# Side-chain edits in a minibinder against a Geodermatophilus protein-tyrosine-phosphatase

The target is a protein-tyrosine-phosphatase from Geodermatophilus.

Target sequence: MVPSPHTQPSAAPAHVGPPTVLFVGARDAATSQMAAALLATHAAGRVHALSAGSAPAVRVDPAAVAAMAEVGIDLTTRFPKPLTADAVLVSDVVVTLGGAQPCPVLPGTRYLAWPVEDPSSRDVAGVRPVRDELDRRVRGLLTELG

Starting binder sequence: NEPSEGETEEERRRRRRRRVRRIMRFFRKHMDYSEEFLEEIEAVLLRMSEAKWRRFVRNFKEFKRAIEQ

Backbone model:
Amino acid sequence: MVPSPHTQPSAAPAHVGPPTVLFVGARDAATSQMAAALLATHAAGRVHALSAGSAPAVRVDPAAVAAMAEVGIDLTTRFPKPLTADAVLVSDVVVTLGGAQPCPVLPGTRYLAWPVEDPSSRDVAGVRPVRDELDRRVRGLLTELG
Amino acid sequence: NEPSEGETEEERRRRRRRRVRRIMRFFRKHMDYSEEFLEEIEAVLLRMSEAKWRRFVRNFKEFKRAIEQ
């Protein structure tokens, strides 16, 4: 559950920073990387996007890099990262991808599960529909976050 | 448990440590977290800002209630 920013009436509120969304995949090499980059791009600084994997790959999938380049988003400096407690605790929303629930549940974080198929081992053509589905879901999430 | 008004910095840190220990006992008893993840949680809870801590404690109360149901 993401708490309301208006819970402290007795003192001047601390500055509330942008919401943080963490995308968790198995390998952090395709879906989570694409979702985080799409969110970051569309949010234009209004939302922080993070990605992580329970068993991170050694690199972002080249097909995902190529598919994202087609829409003007550069993943060449991105790298797969392990899931950490710090990332979850700083996040307001955690989105798990691929239908599995690899992420430990912690207080105060809203959990969503997006059943988006991991395009591992697919070429660019196979990745495009996954990229487009993630784009649709990310835009919906941004509307909800306000 | 809300922090009391007028609490010194040292009293606040001691209160934080006691509450974190209780939270960590709850996590060990009820959640399937690895030891590495538990160590990370504890470190973050001890160092987070007072504002984030108050929010976390509020959310933990609801989380605990949901788990115990």

All structures and binding outcomes described here come from computation, not from measurement.

## 1. Asn59Trp

Asn59Trp is predicted to diminish binding. In the starting binder, Asn59 on helix 3 lies against the target's loop residues Pro107 and Gly108. The mutant cannot be placed on the target with confidence, so its contacts are unknown. An indole ring may be too bulky for a position so close to the target's backbone.

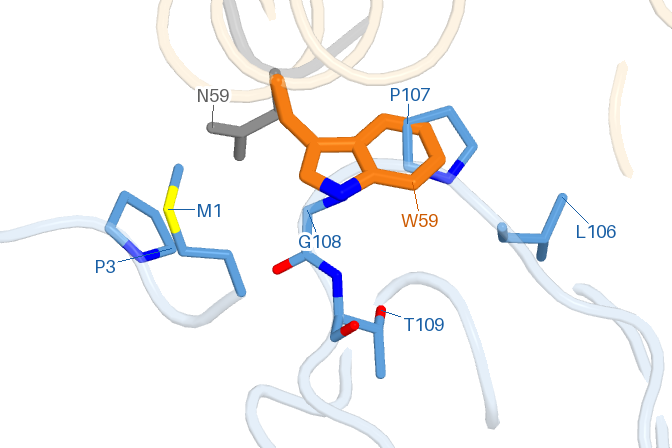
Asn59Trp laid onto the earlier pose near target Leu106, Pro107, Gly108 and Thr109, with the old side chain in gray, the new one in orange and target residues in blue. These views use one predicted model apiece and draw its polar contacts as dashes; the text follows the consensus of the predictions, so the two can differ.

## 2. Phe56Met

Computed binding goes down with Phe56Met. The binder's Phe56, also on helix 3, spans target Leu89 and Pro107, and no reliable binding mode emerges without it. Methionine is hydrophobic too, but a flexible chain probably substitutes poorly for a flat ring between these side chains.

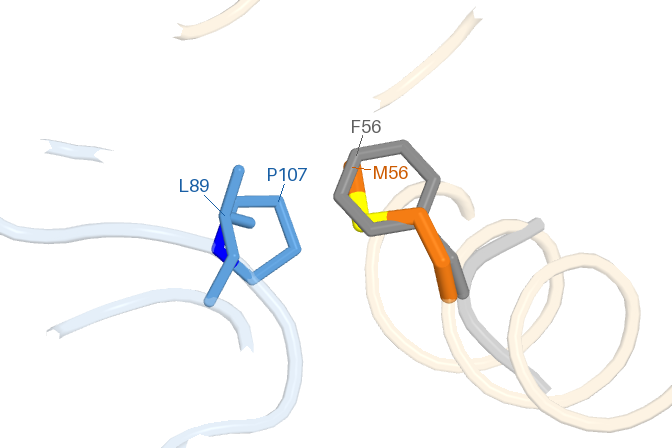
Phe56Met laid onto the earlier pose, with target Leu89 and Pro107.

## 3. Arg47Met

Arg47Met is predicted to be harmful. Arg47, on binder helix 2, forms a salt bridge with the target's Asp86. Methionine keeps a long side chain but has no charge, and the mutant's placement becomes uncertain. Loss of the charge pair is the likely cause.

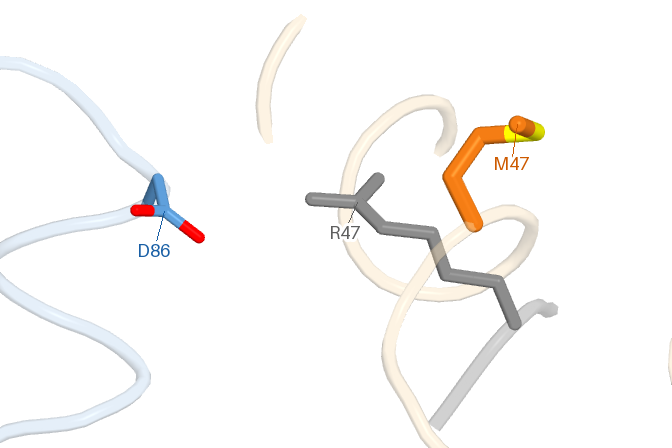
Arg47Met beside target Asp86.

## 4. Glu40Gln

With Glu40Gln, predicted binding is improved, and this mutant becomes the parent sequence. Glu40, on binder helix 2, touches target Thr84 and Ala85 and hydrogen-bonds to the Ala85 backbone. Glutamine keeps that bond and the Thr84 contact, although it no longer rests against Ala85. The benefit may come from removing a negative charge near the target's Asp86 while preserving reach and hydrogen bonding.

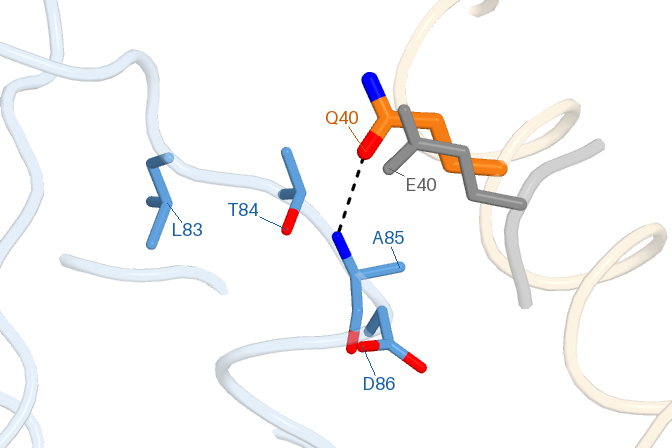
Glu40Gln with target Leu83, Thr84, Ala85 and Asp86.

## 5. Gln40Ser

Computed binding falls sharply when the same position takes the edit Gln40Ser. The complex can no longer be modelled with confidence. Serine is neutral and polar like glutamine, but is probably too short to reach target Thr84 and the Ala85 backbone. Removing the charge is evidently not enough, and the parent sequence keeps Gln40.

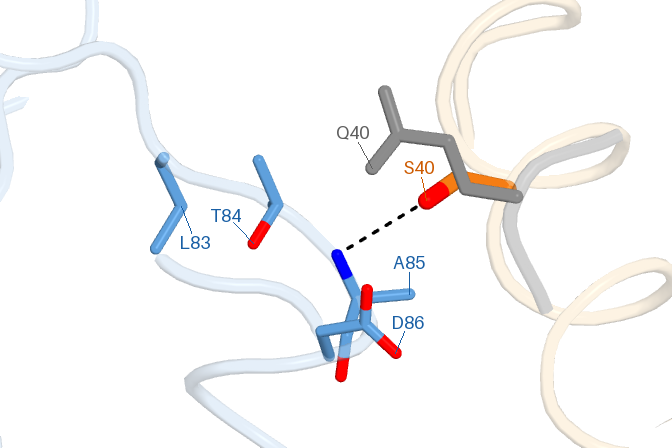
Gln40Ser with target Leu83, Thr84, Ala85 and Asp86.

## 6. Arg58Tyr

Arg58Tyr is predicted to boost binding and is carried forward. Arg58, on binder helix 3, has no lasting contact with the target, whereas tyrosine lies along Ala11, Ala12 and Pro13 near the target's N-terminus. The binder's Arg55 also gains a hydrogen bond to the Pro13 backbone and a contact with His15. The ring seems to give these small, nonpolar loop residues a surface to settle on, extending the interface.

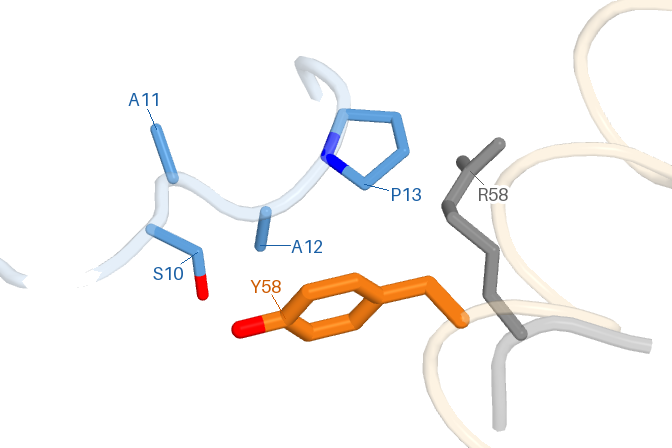
Arg58Tyr with the target stretch from Ser10 to Pro13.

## 7. Phe37Leu

Phe37Leu is predicted to diminish binding greatly. From binder helix 2, Phe37 reaches both Ala85 on a target helix and Pro104 and Leu106 on a target loop. The leucine mutant finds no dependable position on the target, which suggests that a smaller aliphatic group cannot bridge the two elements.

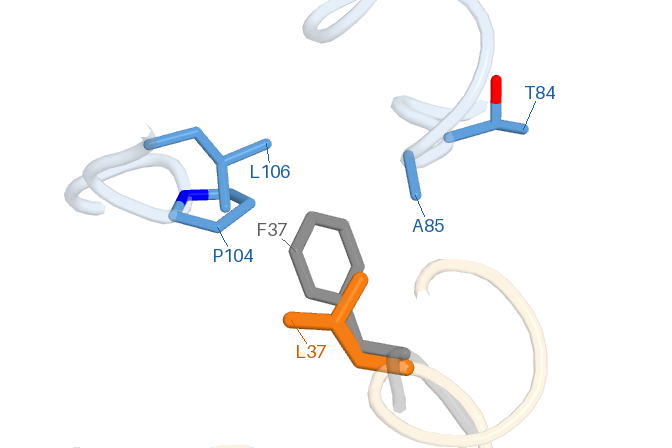
Phe37Leu with target Thr84, Ala85, Pro104 and Leu106.

## 8. Ile41Met

For Ile41Met, predicted binding is reduced. Ile41, on binder helix 2, touches the target's Leu106. Methionine meets Leu89 instead, and the binder's Gln40 loses its contact with Thr84. The longer, unbranched chain appears to trade a useful contact for a poorer one while unsettling its neighbor.

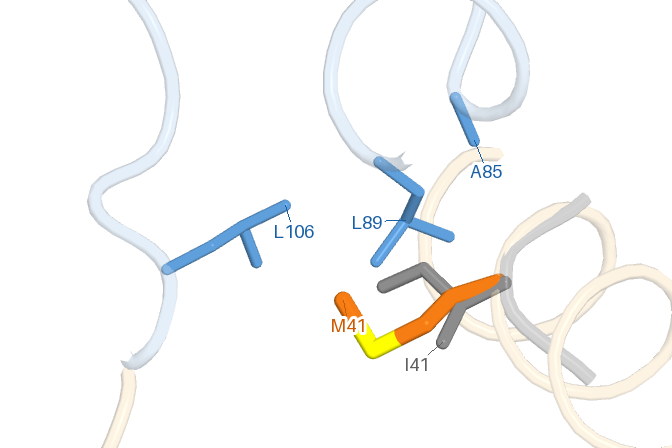
Ile41Met with target Ala85, Leu89 and Leu106.

## 9. Phe63Met

Phe63Met makes computed binding go down. Phe63, on binder helix 3, covers target Val105, Leu106 and Pro107, but methionine reaches only Pro107. Elsewhere, binder Arg55 loses its hydrogen bond to Pro13, and Tyr58 parts from Ala11. A broad ring may both cover the loop and help hold helix 3 in position.

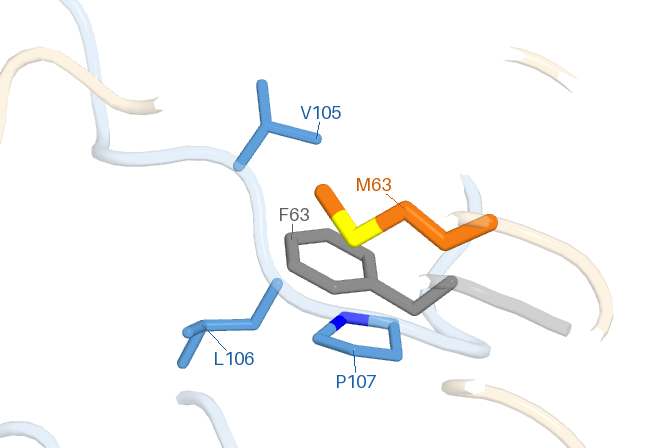
Phe63Met with target Val105, Leu106 and Pro107.

## 10. Tyr58Phe

Predicted binding is essentially unchanged by Tyr58Phe. Phenylalanine keeps the contacts with target Ala11, Ala12 and Pro13 and adds Ser10. This implies that the ring does most of the work at binder position 58, with little owed to the hydroxyl. Tyrosine stays in the parent sequence.

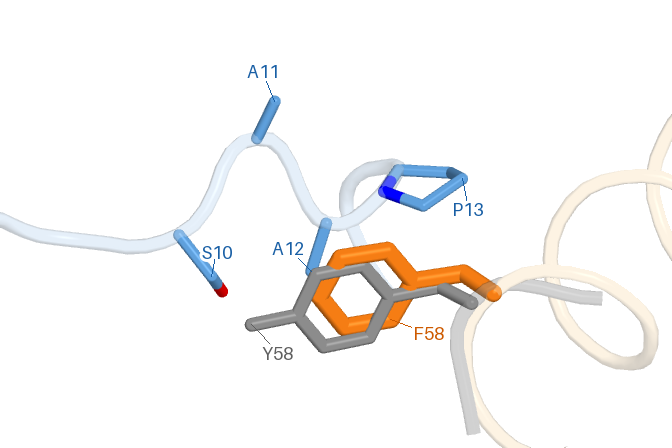
Tyr58Phe with target Ser10, Ala11, Ala12 and Pro13.

## 11. Phe56Ile

Phe56Ile is predicted to be very harmful. The phenylalanine that spans target Leu89 and Pro107 is again removed, and again the binder's placement is uncertain. Neither flexible methionine nor branched isoleucine replaces it, so the ring's shape probably matters beyond its hydrophobicity. Isoleucine's shorter reach may explain why it fares especially poorly.

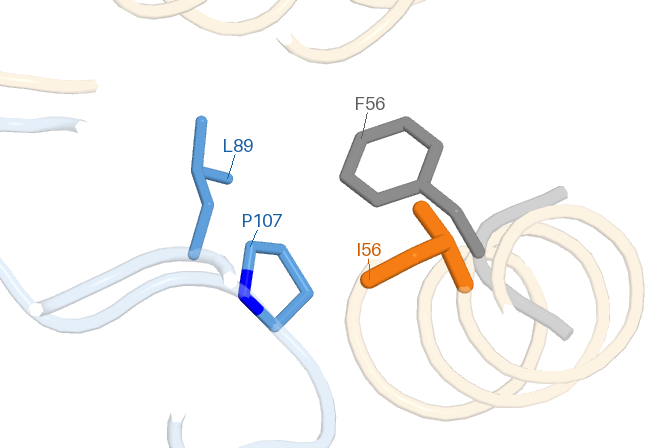
Phe56Ile with target Leu89 and Pro107.

## 12. Phe37Trp

Computed binding goes up with Phe37Trp, which joins Gln40 and Tyr58 in the parent sequence. Tryptophan retains phenylalanine's contacts with target Ala85 and Pro104, gives up Leu106, and adds Leu83, Thr84 and Val88. The binder's Arg55 exchanges its hydrogen bond to Pro13 for a close contact with that residue and gains a salt bridge with target Asp92. Read alongside the leucine mutant, this suggests a roomy site that a larger ring fills better.

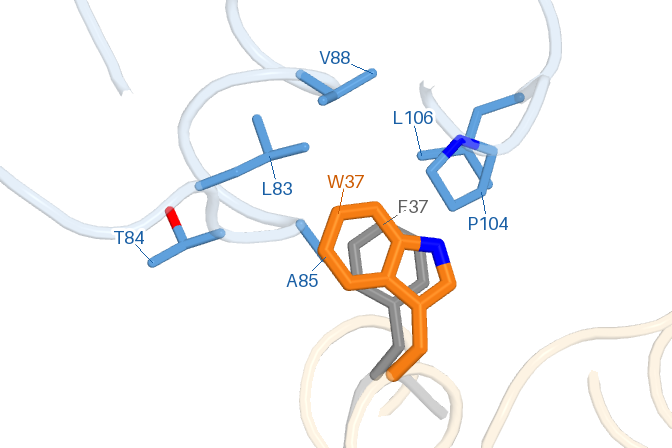
Phe37Trp with target Leu83, Thr84, Ala85, Val88, Pro104 and Leu106.

## 13. Phe60Tyr

Phe60Tyr is predicted to be harmless, leaving binding about where it was. Either ring on binder helix 3 rests against the target's Pro107, and the added hydroxyl finds no target partner. Binder Arg55 loses its contact with Pro13 at no evident cost. The parent sequence keeps Phe60.

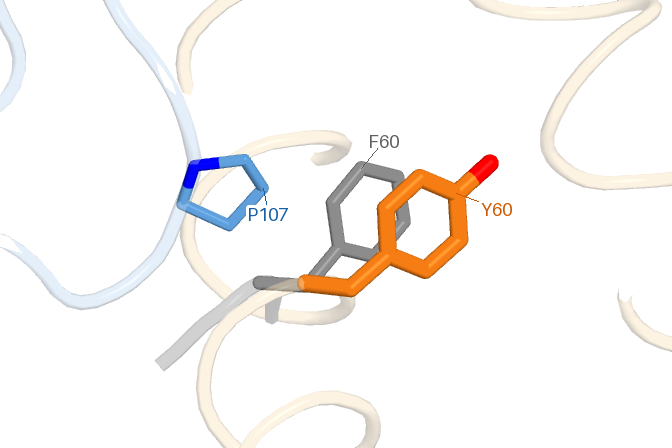
Phe60Tyr beside target Pro107.

## 14. Phe63Met in the Trp37 background

When Phe63Met is made in the parent sequence that now carries Trp37, predicted binding is again reduced. As before, methionine holds on to target Pro107 but loses Val105 and Leu106, and binder Tyr58 loses Ala11. The gain on helix 2 does not appear to make the ring at position 63 dispensable.

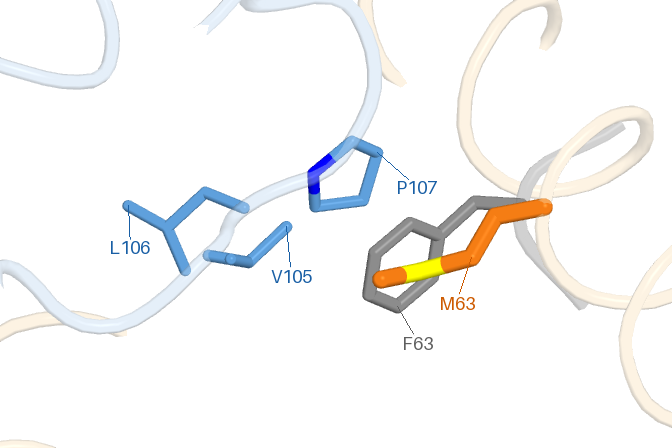
Phe63Met with target Val105, Leu106 and Pro107.

## 15. Phe63Arg

Computed binding drops steeply with Phe63Arg. Arginine touches target Pro107 and Gly108, leaving Val105 and Leu106, and the binder shifts on the target. New contacts join binder Met31 to Pro107, Ile41 to Leu89 and Val44 to Ala85. However, binder Tyr33 loses Leu106, Trp37 loses Leu83, and Gln40 loses its hydrogen bond to Ala85. A charged, flexible group probably suits this nonpolar loop even less than methionine does, and the new contacts do not compensate.

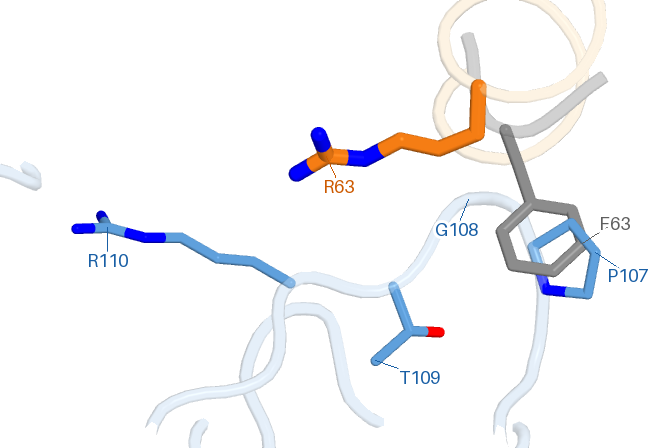
Phe63Arg, with the old binder laid onto the new pose, near target Pro107, Gly108, Thr109 and Arg110.

## 16. Met31Phe

Met31Phe is predicted to diminish binding severely. Met31, in a binder loop, only grazes target Val105, and phenylalanine makes no persistent contact with the target. Binder Tyr33 loses Leu106, and Arg55 loses His15. These changes do not readily explain so large a drop. One possibility is that the ring disturbs the loop that positions Tyr33.

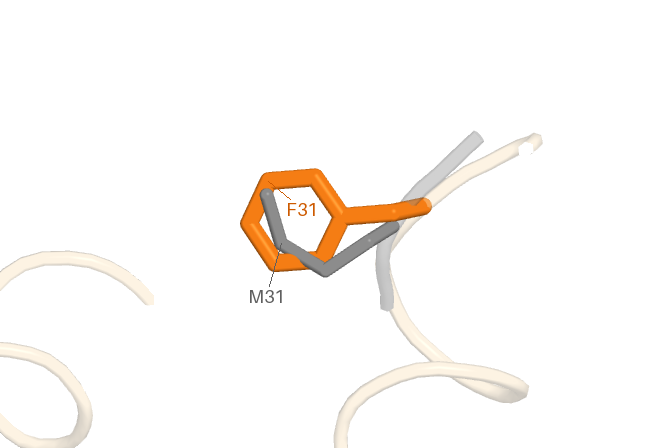
Met31Phe, with the old binder laid onto the new pose and no target residue close enough to be drawn.

## 17. Trp37Ile

With Trp37Ile, predicted binding is greatly reduced. Isoleucine keeps only target Pro104, losing tryptophan's contacts with Leu83, Thr84, Ala85 and Val88. Binder Arg55 also loses its Pro13 contact and its salt bridge with Asp92. Like leucine, isoleucine seems too small to fill the site, in keeping with a preference for a large aromatic group.

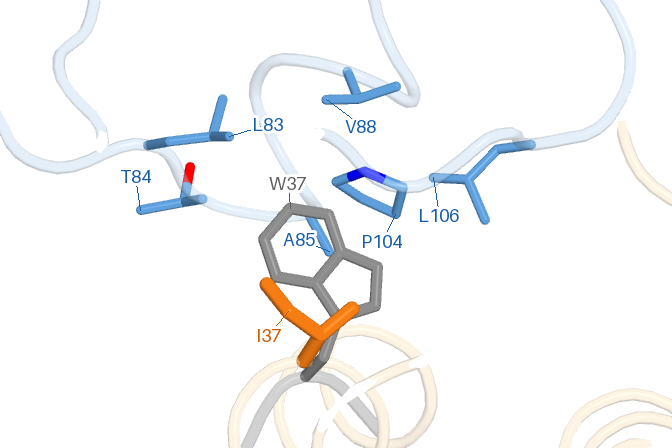
Trp37Ile with target Leu83, Thr84, Ala85, Val88, Pro104 and Leu106.

## 18. Ile41Val

Ile41Val is predicted to be helpful and is kept. Valine preserves isoleucine's contact with target Leu106, and the binder's Trp37, a helical turn away, now reaches Leu106 as well. Trimming a methyl group plausibly makes room for the indole to settle. The longer methionine's poorer result also fits a preference for compactness here, although it was tested alongside Phe37.

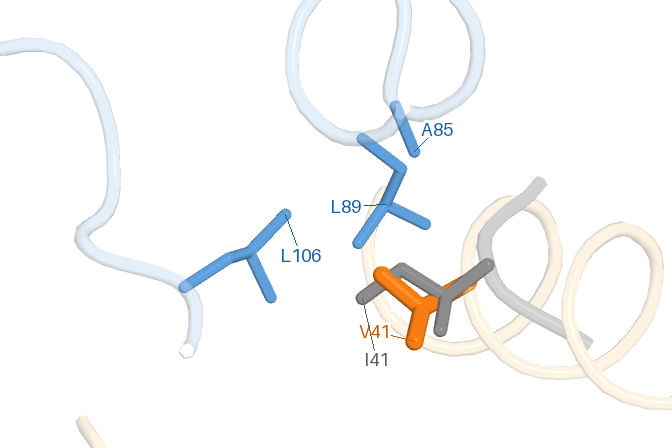
Ile41Val with target Ala85, Leu89 and Leu106.

## The final design

The best design overall is Phe37Trp+Glu40Gln+Ile41Val+Arg58Tyr. Its predicted binding is far better than that of the starting binder, and its interface is modelled with confidence.

Final binder sequence: NEPSEGETEEERRRRRRRRVRRIMRFFRKHMDYSEEWLEQVEAVLLRMSEAKWRRFVYNFKEFKRAIEQ

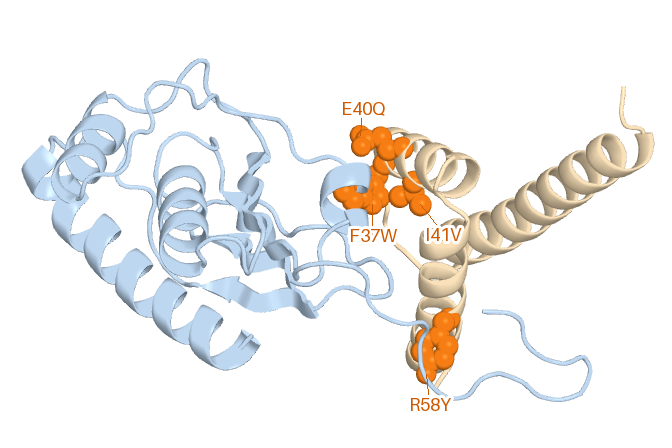
The whole final complex, with the target in pale blue, the binder in pale orange and the side chains that differ from the start as orange spheres.

## What this target wants from a binder

The predictions favor aromatic cover for the target loop from Pro104 to Gly108. Binder Phe27, Phe56, Phe60 and Phe63 gather around Pro107, while Tyr33 touches Pro104 and Leu106 and hydrogen-bonds to the Val105 backbone. Phenylalanine is preferred over every replacement tried at positions 56 and 63, and position 60 accepts tyrosine as well.

Along target residues 83 to 89, the predictions favor a large ring at binder position 37, with tryptophan the best tried, and a compact valine beside it at 41. Position 40 does best with glutamine, which is neutral yet long enough to hydrogen-bond to the Ala85 backbone. Val44 lies against Asp86 and Leu89, and Arg47 supplies a positive partner for Asp86.

Near the target's N-terminus, the predictions favor tyrosine or phenylalanine at binder position 58, lying along Ala11 to Pro13. In the final model, Tyr58 also hydrogen-bonds to the Ala12 backbone, while Arg55 hydrogen-bonds to the Pro13 backbone and touches His15.

The edits to avoid, by these predictions, are aliphatic replacements for the rings at 37, 56 and 63, arginine at 63, a short side chain at 40, a longer one at 41, and loss of the charge at 47. Aromatic bulk is not favored everywhere: tryptophan at 59 and phenylalanine at 31 both lower computed binding.